The target was a phage tail assembly protein from Pseudomonadota: MTDKTAEKTQPVTGKVELETPIKRGEQVIDSLTLRKPRSGELRGIALTDVLQMQTDALIKLIPRLSAPALTEPEVREMDPADLVQCGSEVAGFLLTRQAKGDTA

The starting antibody Fv, with each chain numbered sequentially, was: VH: EVQLVQSGAEVKKPGESLKISCKGSGYTFILHGIGWVRQMPGKGLEWMGDIRTFRSKAYYSEKFKVQVTISADKSISTAYLQWSSLKASDTAMYYCARQGLGRRIYLGYWGQGTLVTVSS VL: DIVMTQTPLSLSVTPGQPASISCRSSQSLLDEFDVSRLHWYLQKPGQSPQLLIYEASRRFEGVPDRFSGSGSGTDFTLKISRVEAEDVGVYYCMQSLYRPVTFGQGTKVEIK

Backbone model:
């Protein structure tokens, strides 16, 4: 049979499994979660830039939201695929009721 | 505008292979998963699986995991549903649908459906 | 797997009258943010399904305000305040808190 992931009943989470793990000495970060931003955490960040996946905005915002907490240098060096995935999770929190659907 | 355009109807015999497609447009393909839904004649909707389009990570319902392969080609914004050996019981309408951002798996935009008829 | 149970399975409604469809899940659909991951779809005859309500009570873009959703946790209701001829079709609830994603059996709505 093909190499397919077998599925058991699993919660759908916002966990981002990093394609390129982040290394901190002995620690290896291979996944992270992102929480909903609070208004104060958006200070200095244009909301439209986050919704458009602008790199500078994501580099500033993801460290404030991630668990484990990442630094800006770590996010700056993040694999672009992982950065886009994180951006998608954050953007999903920012779209309000009756906003333009589920577009980014 | 967001659109999902599926490949055309298929008439096949048992044992044949088939790969049907779902092309997304009007949005950033890699930000949204694509789900596949089966509807057998006169029956309800069944989730078959979905795919994280940027990583090509597919998830399957247990019922379908050995029956089909879900894949994507992000360079052409297209997801695929594929059988290696069709059975008459695979006769159905197959829909693709675009999921919301991140963990939001509600199916906001649907393809027009691909009718697959498998008969001897 | 989470079982989604719709009632009634068939509903005959006089035009202009309200309609109500129930969906019950075998487990709570509340996520860690207190969002119910329950969605409602309409499949009109000969058409693809279309999203009506997502996350229990949020109306999707372009959906008339005569459609409303309510409920939380395990019990959910879709209401149509005044049924119109174009509302005919099969209504499905769907949960997306867990994989596999599961649908209810469908509720066929007809005009009598």
């Amino acid at each position: 049979m093909t190499d397919k992931t077998a599925e058991k009943t699993q919660p759908v989470t916002g966990k981002v499994e990093l394609e390129t793990p982040i290394k901190r000495g002995e620690q290896v970060i291979d996944s992270l979660t992102l929480r909903k931003p609070r208004s104060g955490e958006l200070r200095g960040i244009a909301l439209t830039d986050v919704l458009q996946m602008q790199t500078d905005a994501l580099i500033k915002l993801i460290p404030r939201l991630s668990a484990p907490a990442l630094t800006e240098p770590e996010v700056r060096e993040m694999d672009p695929a992982d950065l886009v995935q994180c951006g998608s999770e954050v953007a999903g929190f920012l779209l309000t009721r009756q906003a333009k659907g589920d577009t980014a | 505008e967001v659109q999902l355009v599926q490949s055309g109807a298929e008439v096949k015999k048992p044992g044949e292979s088939l790969k049907i497609s779902c092309k997304g447009s009007g949005y950033t393909f890699i930000l949204h998963g694509i789900g596949w839904v089966r509807q057998m004649p006169g029956k309800g909707l069944e989730w078959m699986g979905d795919i994280r389009t940027f990583r090509s990570k597919a998830y399957y319902s247990e019922k379908f995991k050995v029956q089909v392969t879900i894949s994507a080609d992000k360079s052409i914004s297209t997801a695929y549903l594929q059988w290696s050996s069709l059975k008459a019981s695979d006769t159905a309408m197959y829909y693709c649908a675009r999921q919301g951002l991140g963990r939001r798996i509600y199916l906001g935009y649907w393809g027009q459906g691909t009718l697959v008829t498998v008969s001897s | 797997d989470i079982v989604m149970t719709q009632t009634p399975l068939s509903l005959s409604v006089t035009p202009g009258q309200p309609a109500s469809i129930s969906c019950r899940s075998s487990q709570s659909l509340l996520d860690e943010f207190d969002v119910s991951r329950l969605h409602w779809y309409l499949q009109k005859p000969g058409q693809s399904p279309q999203l009506l309500i997502y996350e229990a009570s949020r109306r999707f873009e372009g959906v008339p305000d005569r459609f409303s959703g309510s409920g939380s946790g395990t019990d959910f209701t879709l209401k149509i305040s005044r049924v119109e001829a174009e509302d005919v079709g099969v209504y499905y609830c769907m949960q997306s808190l867990y994989r596999p994603v599961t649908f209810g059996q469908g509720t066929k709505v007809e005009i009598k």

All structures and binding outcomes described here were predicted computationally, and none was measured.

## Trial 1

Heavy L31G and heavy R98L replaced a leucine that rested against target Met53 and an arginine salt-bridged to target Asp102. The pair was expected to hurt binding, and the starting design remained the parent sequence. The variant could not be placed reliably on the target. Loss of either the nonpolar contact or the charge pair may have been responsible.

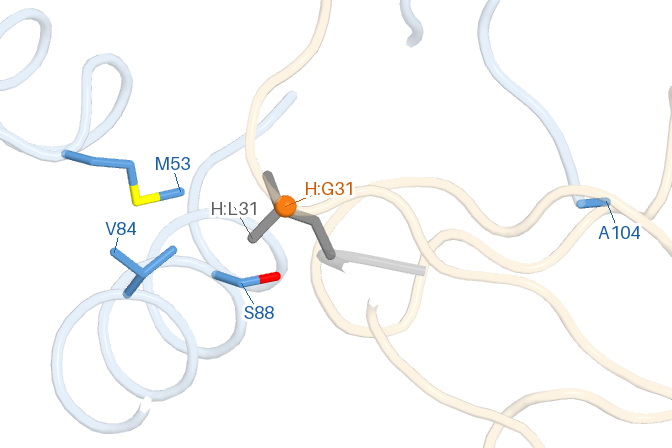
Heavy L31G with target Met53, Val84 and Ser88, showing the old side chain in gray, the new in orange and target residues in blue. Only one of the repeated predictions is pictured each time, with dashes for its possible hydrogen bonds; only those that persist from model to model count as bonds in the text.

## Trial 2

Heavy F54G removed a CDR-H2 ring that touched target Ala81, while light E61A changed a residue with no stable target contact. This was a better predicted binder and became the parent sequence. Heavy Gly54 only grazed the target, but heavy Arg55 gained a salt bridge to target Glu17, and the heavy Ile30 backbone hydrogen-bonded to target Gln85. Removing the ring may have let these neighbors settle closer.

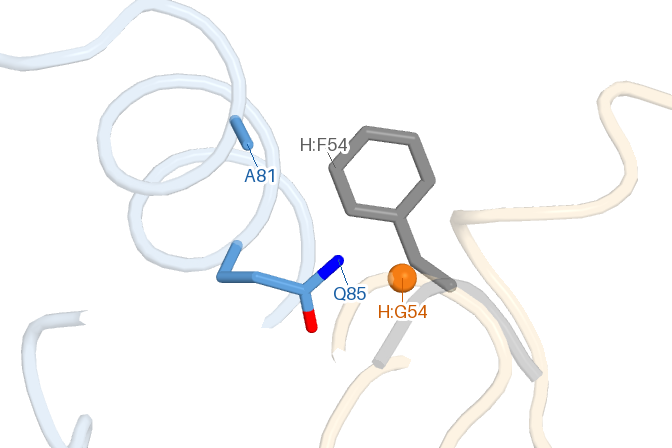
Heavy F54G with target Ala81 and Gln85.

## Trial 3

Heavy Y109M and light A61K altered two positions lacking any consistent target contact. Predicted binding was essentially unchanged, and neither edit was kept. The new side chains did not engage the target either, which probably explained the result, although heavy Arg103 gained a salt bridge to target Glu89.

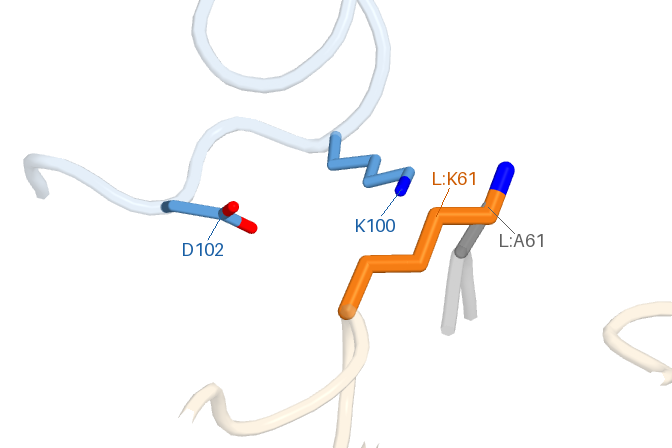
Light A61K with target Lys100 and Asp102.

## Trial 4

Heavy R98E reversed the charge of a residue that brushed target Ala104, and light R59W removed a positive charge near target Arg97. The variant was expected to be a much weaker binder and was dropped. No dependable binding mode emerged. Glutamate near the acidic target Asp102 may have cost more than was gained by relieving repulsion between the arginines.

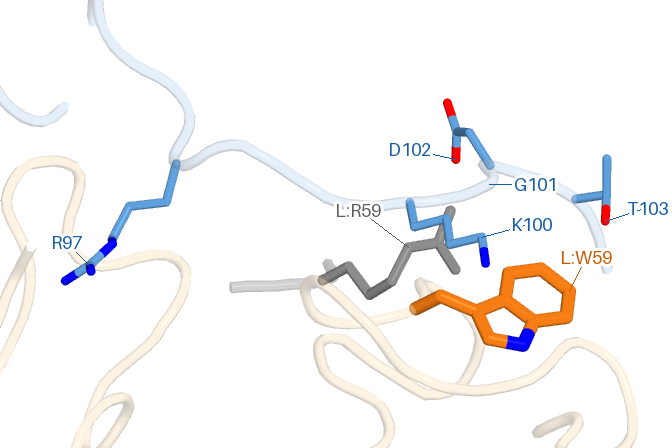
Light R59W with target Arg97, Lys100 and Asp102.

## Trial 5

Heavy R55Y replaced an arginine salt-bridged to target Glu17 and Glu19, and light A61E restored glutamate where alanine had no stable contact. The edits were expected to help, and both entered the parent sequence. The binder shifted, with heavy Tyr55 lying against target Glu17, Glu19 and Gln85, and light Glu61 against target Lys100. Heavy Lys57 now paired with target Glu17, and heavy Arg103 replaced heavy Arg104 as the salt-bridge partner of target Glu89. The gain may have come from adding a broad ring surface while other basic residues satisfied the acidic patch.

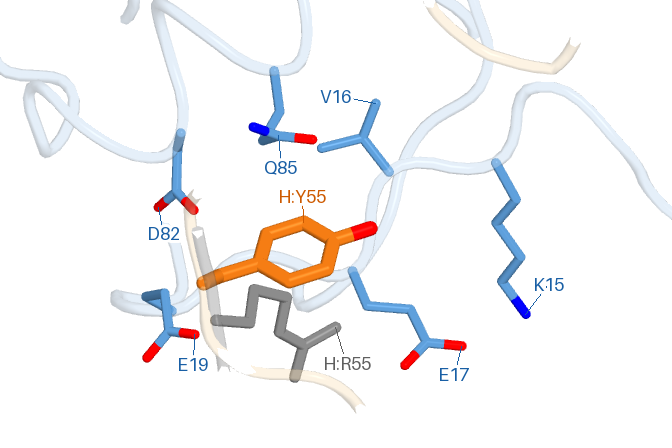
Heavy R55Y with target Glu17, Glu19, Asp82 and Gln85.

## Trial 6

Heavy R52K changed an arginine that skimmed target Gln85 and Glu89, and light R58S removed a hydrogen bond to the target Thr96 backbone. The result was a far better predicted binder and became the parent sequence. Heavy Lys52 settled against target Gln85, while light Ser58 made no lasting contact. Heavy Tyr55 now reached target Ala81 and hydrogen-bonded to target Asp82, and heavy Ala58 formed a backbone-to-backbone hydrogen bond with target Thr5. Either the slimmer lysine or release of the light-chain contact could have allowed this closer fit.

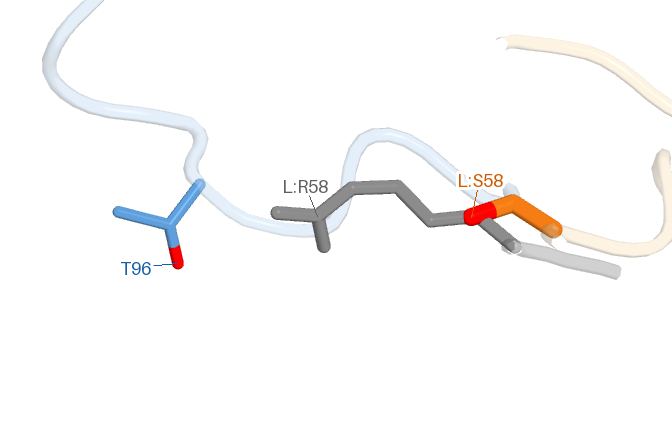
Light R58S with target Thr96.

## Trial 7

Heavy Y59F took the hydroxyl from a tyrosine touching target Thr5, and heavy G102R enlarged a CDR-H3 glycine whose backbone hydrogen-bonded to target Ser88. Together they were expected to hurt greatly and were discarded. The complex could not be modelled with confidence. A backbone so close to the target helix may have left no room for arginine, though the hydroxyl could also have mattered.

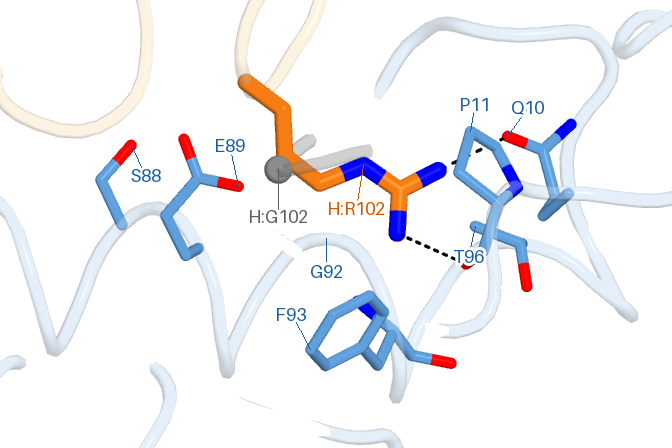
Heavy G102R with target Ser88, Glu89, Gly92 and Phe93.

## Trial 8

Heavy L31F enlarged a leucine nestled among target Met53, Val84 and Ser88, and light Y98Q removed a ring lying along target Thr9, Gln10 and Pro11. A far poorer predicted binder resulted, so the parent sequence stood. With no reliable placement, crowding at the leucine site and loss of the flat tyrosine surface both remained plausible causes.

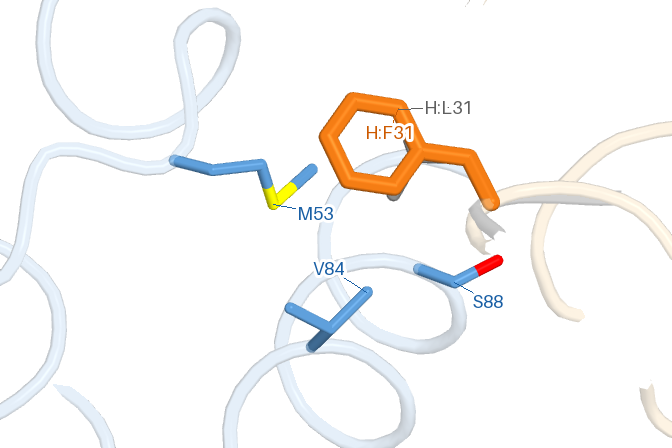
Heavy L31F, laid onto the pose of the parent sequence, with target Met53, Val84 and Ser88.

## Trial 9

Heavy Y55K replaced the ring contacting target Glu19, Ala81, Asp82 and Gln85, and light Y54W replaced a framework tyrosine hydrogen-bonded to the target Arg97 backbone. The variant was expected to be a weaker binder and was not kept. Heavy Lys55 remained well engaged, including a salt bridge to target Asp82, but light Trp54 touched target Arg97 without the hydrogen bond. The backbone bond to target Thr5 also disappeared, and these losses perhaps outweighed the new charge pair.

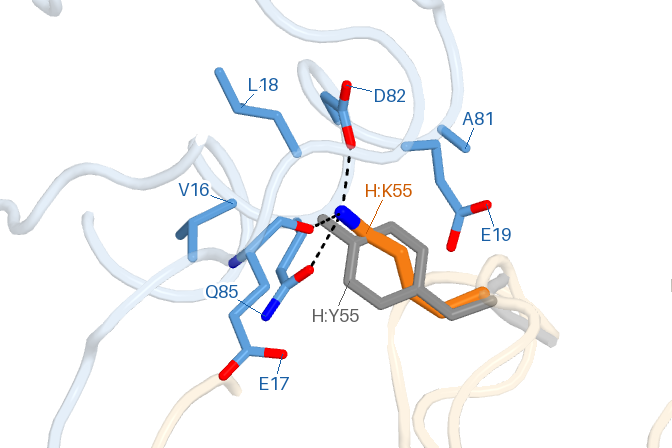
Heavy Y55K with target Glu17, Glu19, Ala81, Asp82 and Gln85.

## Trial 10

Heavy I30T changed an isoleucine resting on target Val84, and heavy S56D changed a serine at the edge of target Glu19. This pair was expected to hurt substantially and was rejected. Heavy Thr30 scarcely reached the valine, heavy Asp56 had no stable contact, and heavy Lys57 left target Thr5. Reduced hydrophobic burial and a negative charge beside an acidic patch could each have contributed.

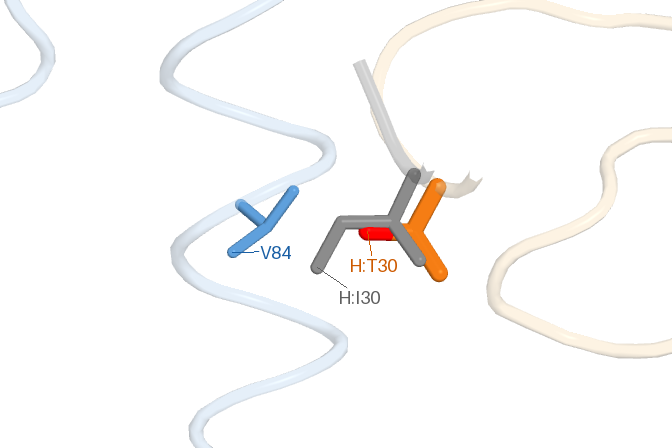
Heavy I30T with target Val84.

## Trial 11

Heavy G54I added bulk where glycine lightly touched target Ala81. Heavy R103F replaced an arginine that lay against target Thr13, Gly14 and Phe93 and paired with target Glu89. The edits were expected neither to help nor to hurt, leaving the parent sequence in place. Heavy Ile54 contacted target Ala81 and Val84, but heavy Ile30 and Leu31 lost that valine, suggesting an even trade. Heavy Phe103 preserved the arginine's packing and backbone hydrogen bond, so the salt bridge may have been dispensable.

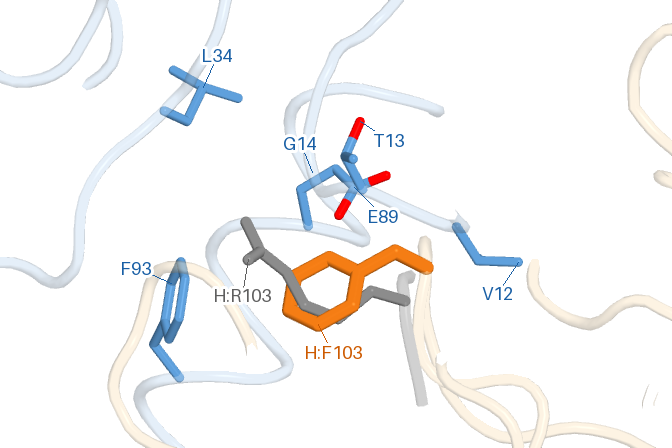
Heavy R103F with target Thr13, Gly14, Glu89 and Phe93.

## Trial 12

Heavy I105L and light R99G changed two residues touching target Val12, the latter also bonded backbone to backbone with target Gln10. The variant was a poorer predicted binder and was set aside. Heavy Leu105 still met the valine, whereas light Gly99 made only backbone bonds, to target Thr9 and Gln10. Less cover for the valine, a more flexible CDR-L3 or the accompanying loss of contacts with target Thr5 could have accounted for the decline.

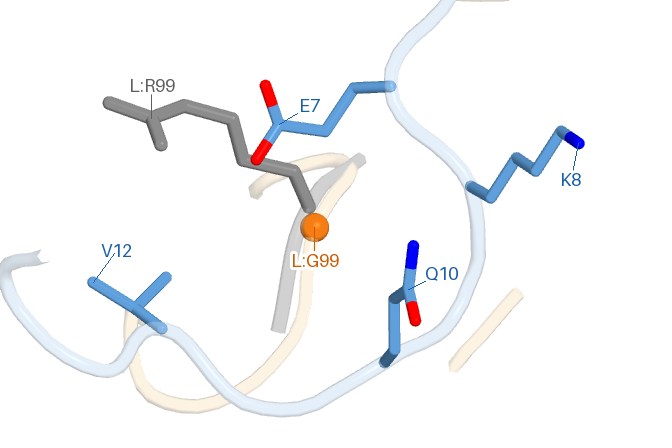
Light R99G with target Gln10 and Val12.

## Trial 13

Heavy R98K replaced an arginine that touched target Asp102 and hydrogen-bonded to its backbone, and light Y54D removed the tyrosine bonded to target Arg97. Weaker binding was expected, and neither edit was retained. Heavy Lys98 formed a salt bridge with target Asp102, but light Asp54 disengaged, and heavy Tyr55 lost target Ala81 and Asp82. Again, a new charge pair apparently failed to compensate for lost packing and hydrogen bonds.

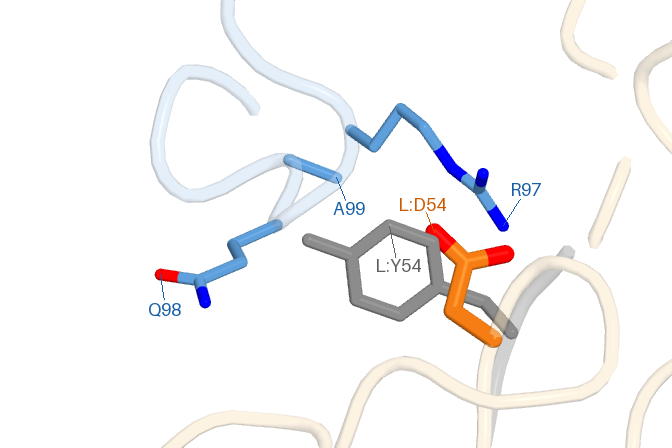
Light Y54D with target Arg97, Gln98 and Ala99.

## Trial 14

Heavy G54E placed an acid where glycine grazed target Ala81, and light R59K changed an arginine that now had no consistent contact. The combination was expected to hurt severely and was not carried forward. No reliable complex was obtained. Because the light edit conserved charge, the likelier cause was the glutamate, introduced near target Glu19 and Asp82.

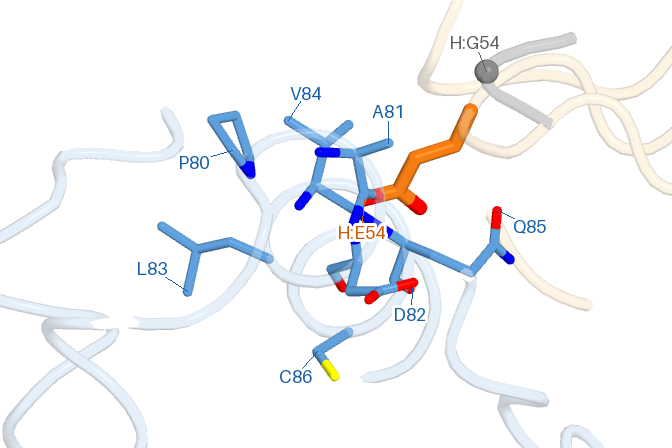
Heavy G54E, laid onto the pose of the parent sequence, with target Ala81, Asp82, Val84 and Gln85.

## Trial 15

Heavy Y59F, at the tyrosine touching target Thr5, was combined with light F60L, at a position without stable target contact. This was a much poorer predicted binder, and the parent sequence was retained. Neither new residue engaged the target. Heavy Lys57 and Ala58 lost their contacts with target Thr5, and heavy Tyr55 lost its bond to target Asp82, although light Glu61 gained a salt bridge to target Lys100. The hydroxyl may have helped position CDR-H2, but an indirect effect of the light edit could not be excluded.

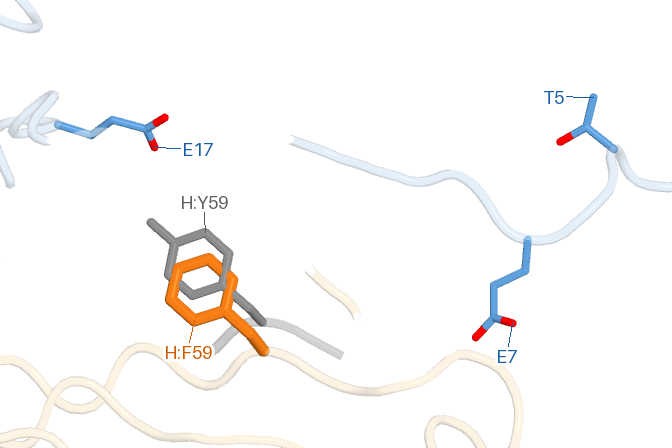
Heavy Y59F with target Thr5, Glu7 and Glu17.

## Trial 16

Heavy H32R replaced a histidine lying against target Asp102, and light S96F enlarged a serine that just reached target Val12. The variant was expected to be a far weaker binder and was dropped. Heavy Arg32 gained a salt bridge to the aspartate and light Phe96 pressed against the valine, so the local contacts did not explain the result. Heavy Lys57, Ala58 and Tyr59 all lost contacts with target Thr5, suggesting that added bulk disturbed the fit elsewhere.

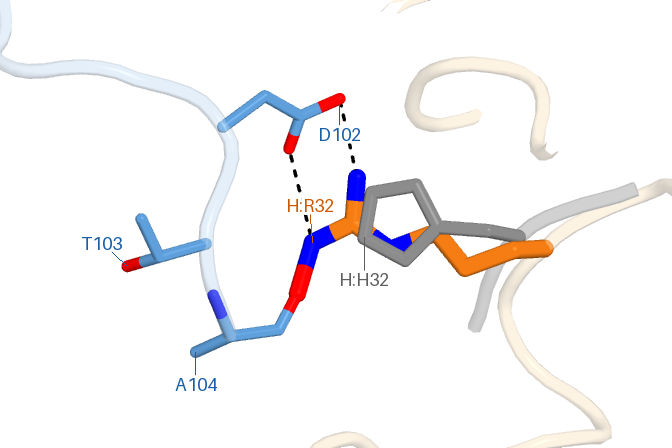
Heavy H32R with target Asp102, Thr103 and Ala104.

## Trial 17

Heavy R103K changed the arginine contacting target Thr13, Gly14, Glu89 and Phe93, while light Y54G removed the side chain bonded to target Arg97. The edits were expected to hurt markedly and were not adopted. Heavy Lys103 kept the backbone bond to target Glu89 but lost the salt bridge and the contact with target Phe93. Light Gly54 hardly reached the target, and heavy Tyr55 lost target Ala81 and Asp82. Lost side-chain surface at either edited site may have loosened the interface.

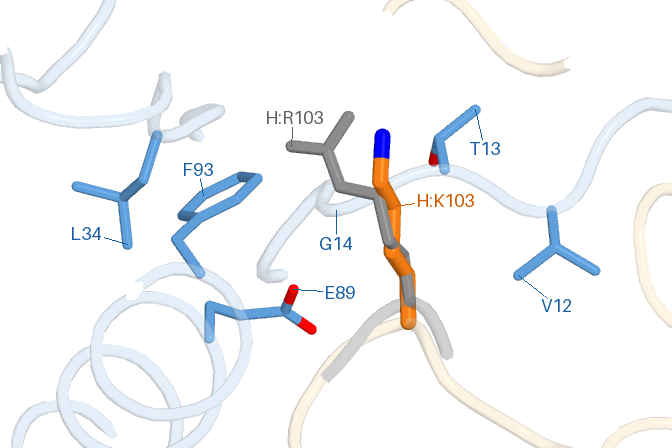
Heavy R103K with target Thr13, Gly14, Glu89 and Phe93.

## Trial 18

Heavy Y106L removed a hydrogen bond to target Asp102, and light Y98Q replaced the ring along target Thr9, Gln10 and Pro11. The result was a far poorer predicted binder and was discarded. Its position on the target was uncertain, as with the earlier variant carrying light Y98Q. This implicated that ring, although the edit was never tested alone.

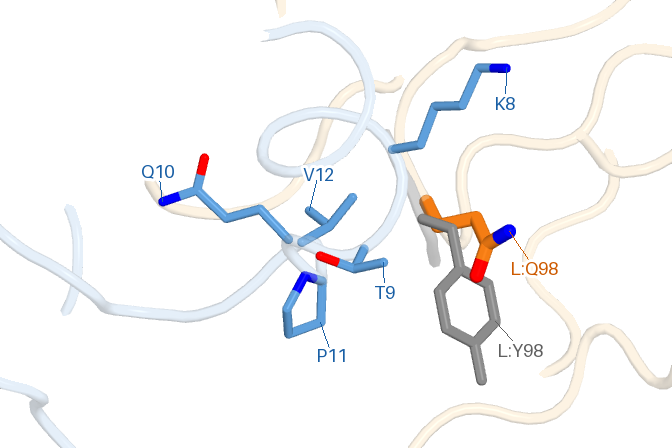
Light Y98Q with target Thr9, Gln10 and Pro11.

## Overall ranking and target preferences

The best predicted binder came from trial 6 and was expected to be far stronger than the starting design. It carried heavy R52K, F54G and R55Y and light R58S, with light position 61 back at glutamate.

Its sequence was: VH: EVQLVQSGAEVKKPGESLKISCKGSGYTFILHGIGWVRQMPGKGLEWMGDIKTGYSKAYYSEKFKVQVTISADKSISTAYLQWSSLKASDTAMYYCARQGLGRRIYLGYWGQGTLVTVSS VL: DIVMTQTPLSLSVTPGQPASISCRSSQSLLDEFDVSRLHWYLQKPGQSPQLLIYEASSRFEGVPDRFSGSGSGTDFTLKISRVEAEDVGVYYCMQSLYRPVTFGQGTKVEIK

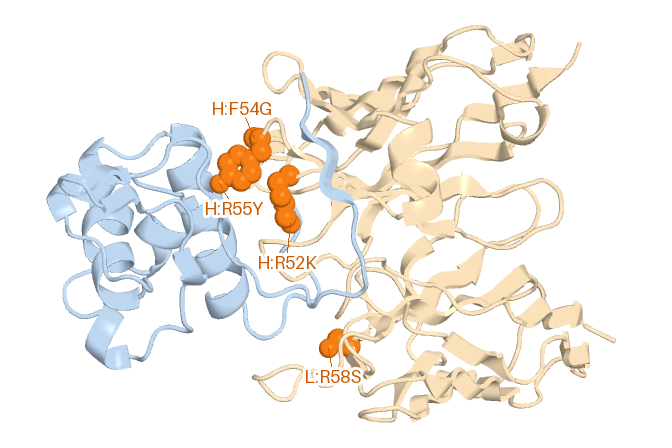
The final complex, with the target in pale blue, the binder in pale orange and side chains differing from the start as orange spheres.

Because edits came in pairs, preferences at single positions remained inferences. Around the target helix from Ala81 to Phe93, the predictions favored aliphatic side chains at heavy 30 and 31, lysine at heavy 52, tyrosine at heavy 55 and glycine at heavy 102. Glycine suited heavy 54, with isoleucine apparently tolerated, and heavy 103 seemed to need a side chain that reached target Phe93, either arginine or phenylalanine.

Along the target's N-terminal segment, they favored tyrosines at heavy 59 and light 98, backbone pairing between heavy Ala58 and target Thr5, and cover for target Val12 from heavy Ile105 and light Arg99. At its C-terminal tail, they favored light Tyr54 bonded to the target Arg97 backbone, and heavy His32, Arg98 and Tyr106 around target Asp102.

The predictions disfavored acidic residues at heavy 54, 56 and 98, extra bulk at heavy 31, 32 and 102 or light 96, and salt bridges gained at the expense of existing packing and backbone hydrogen bonds.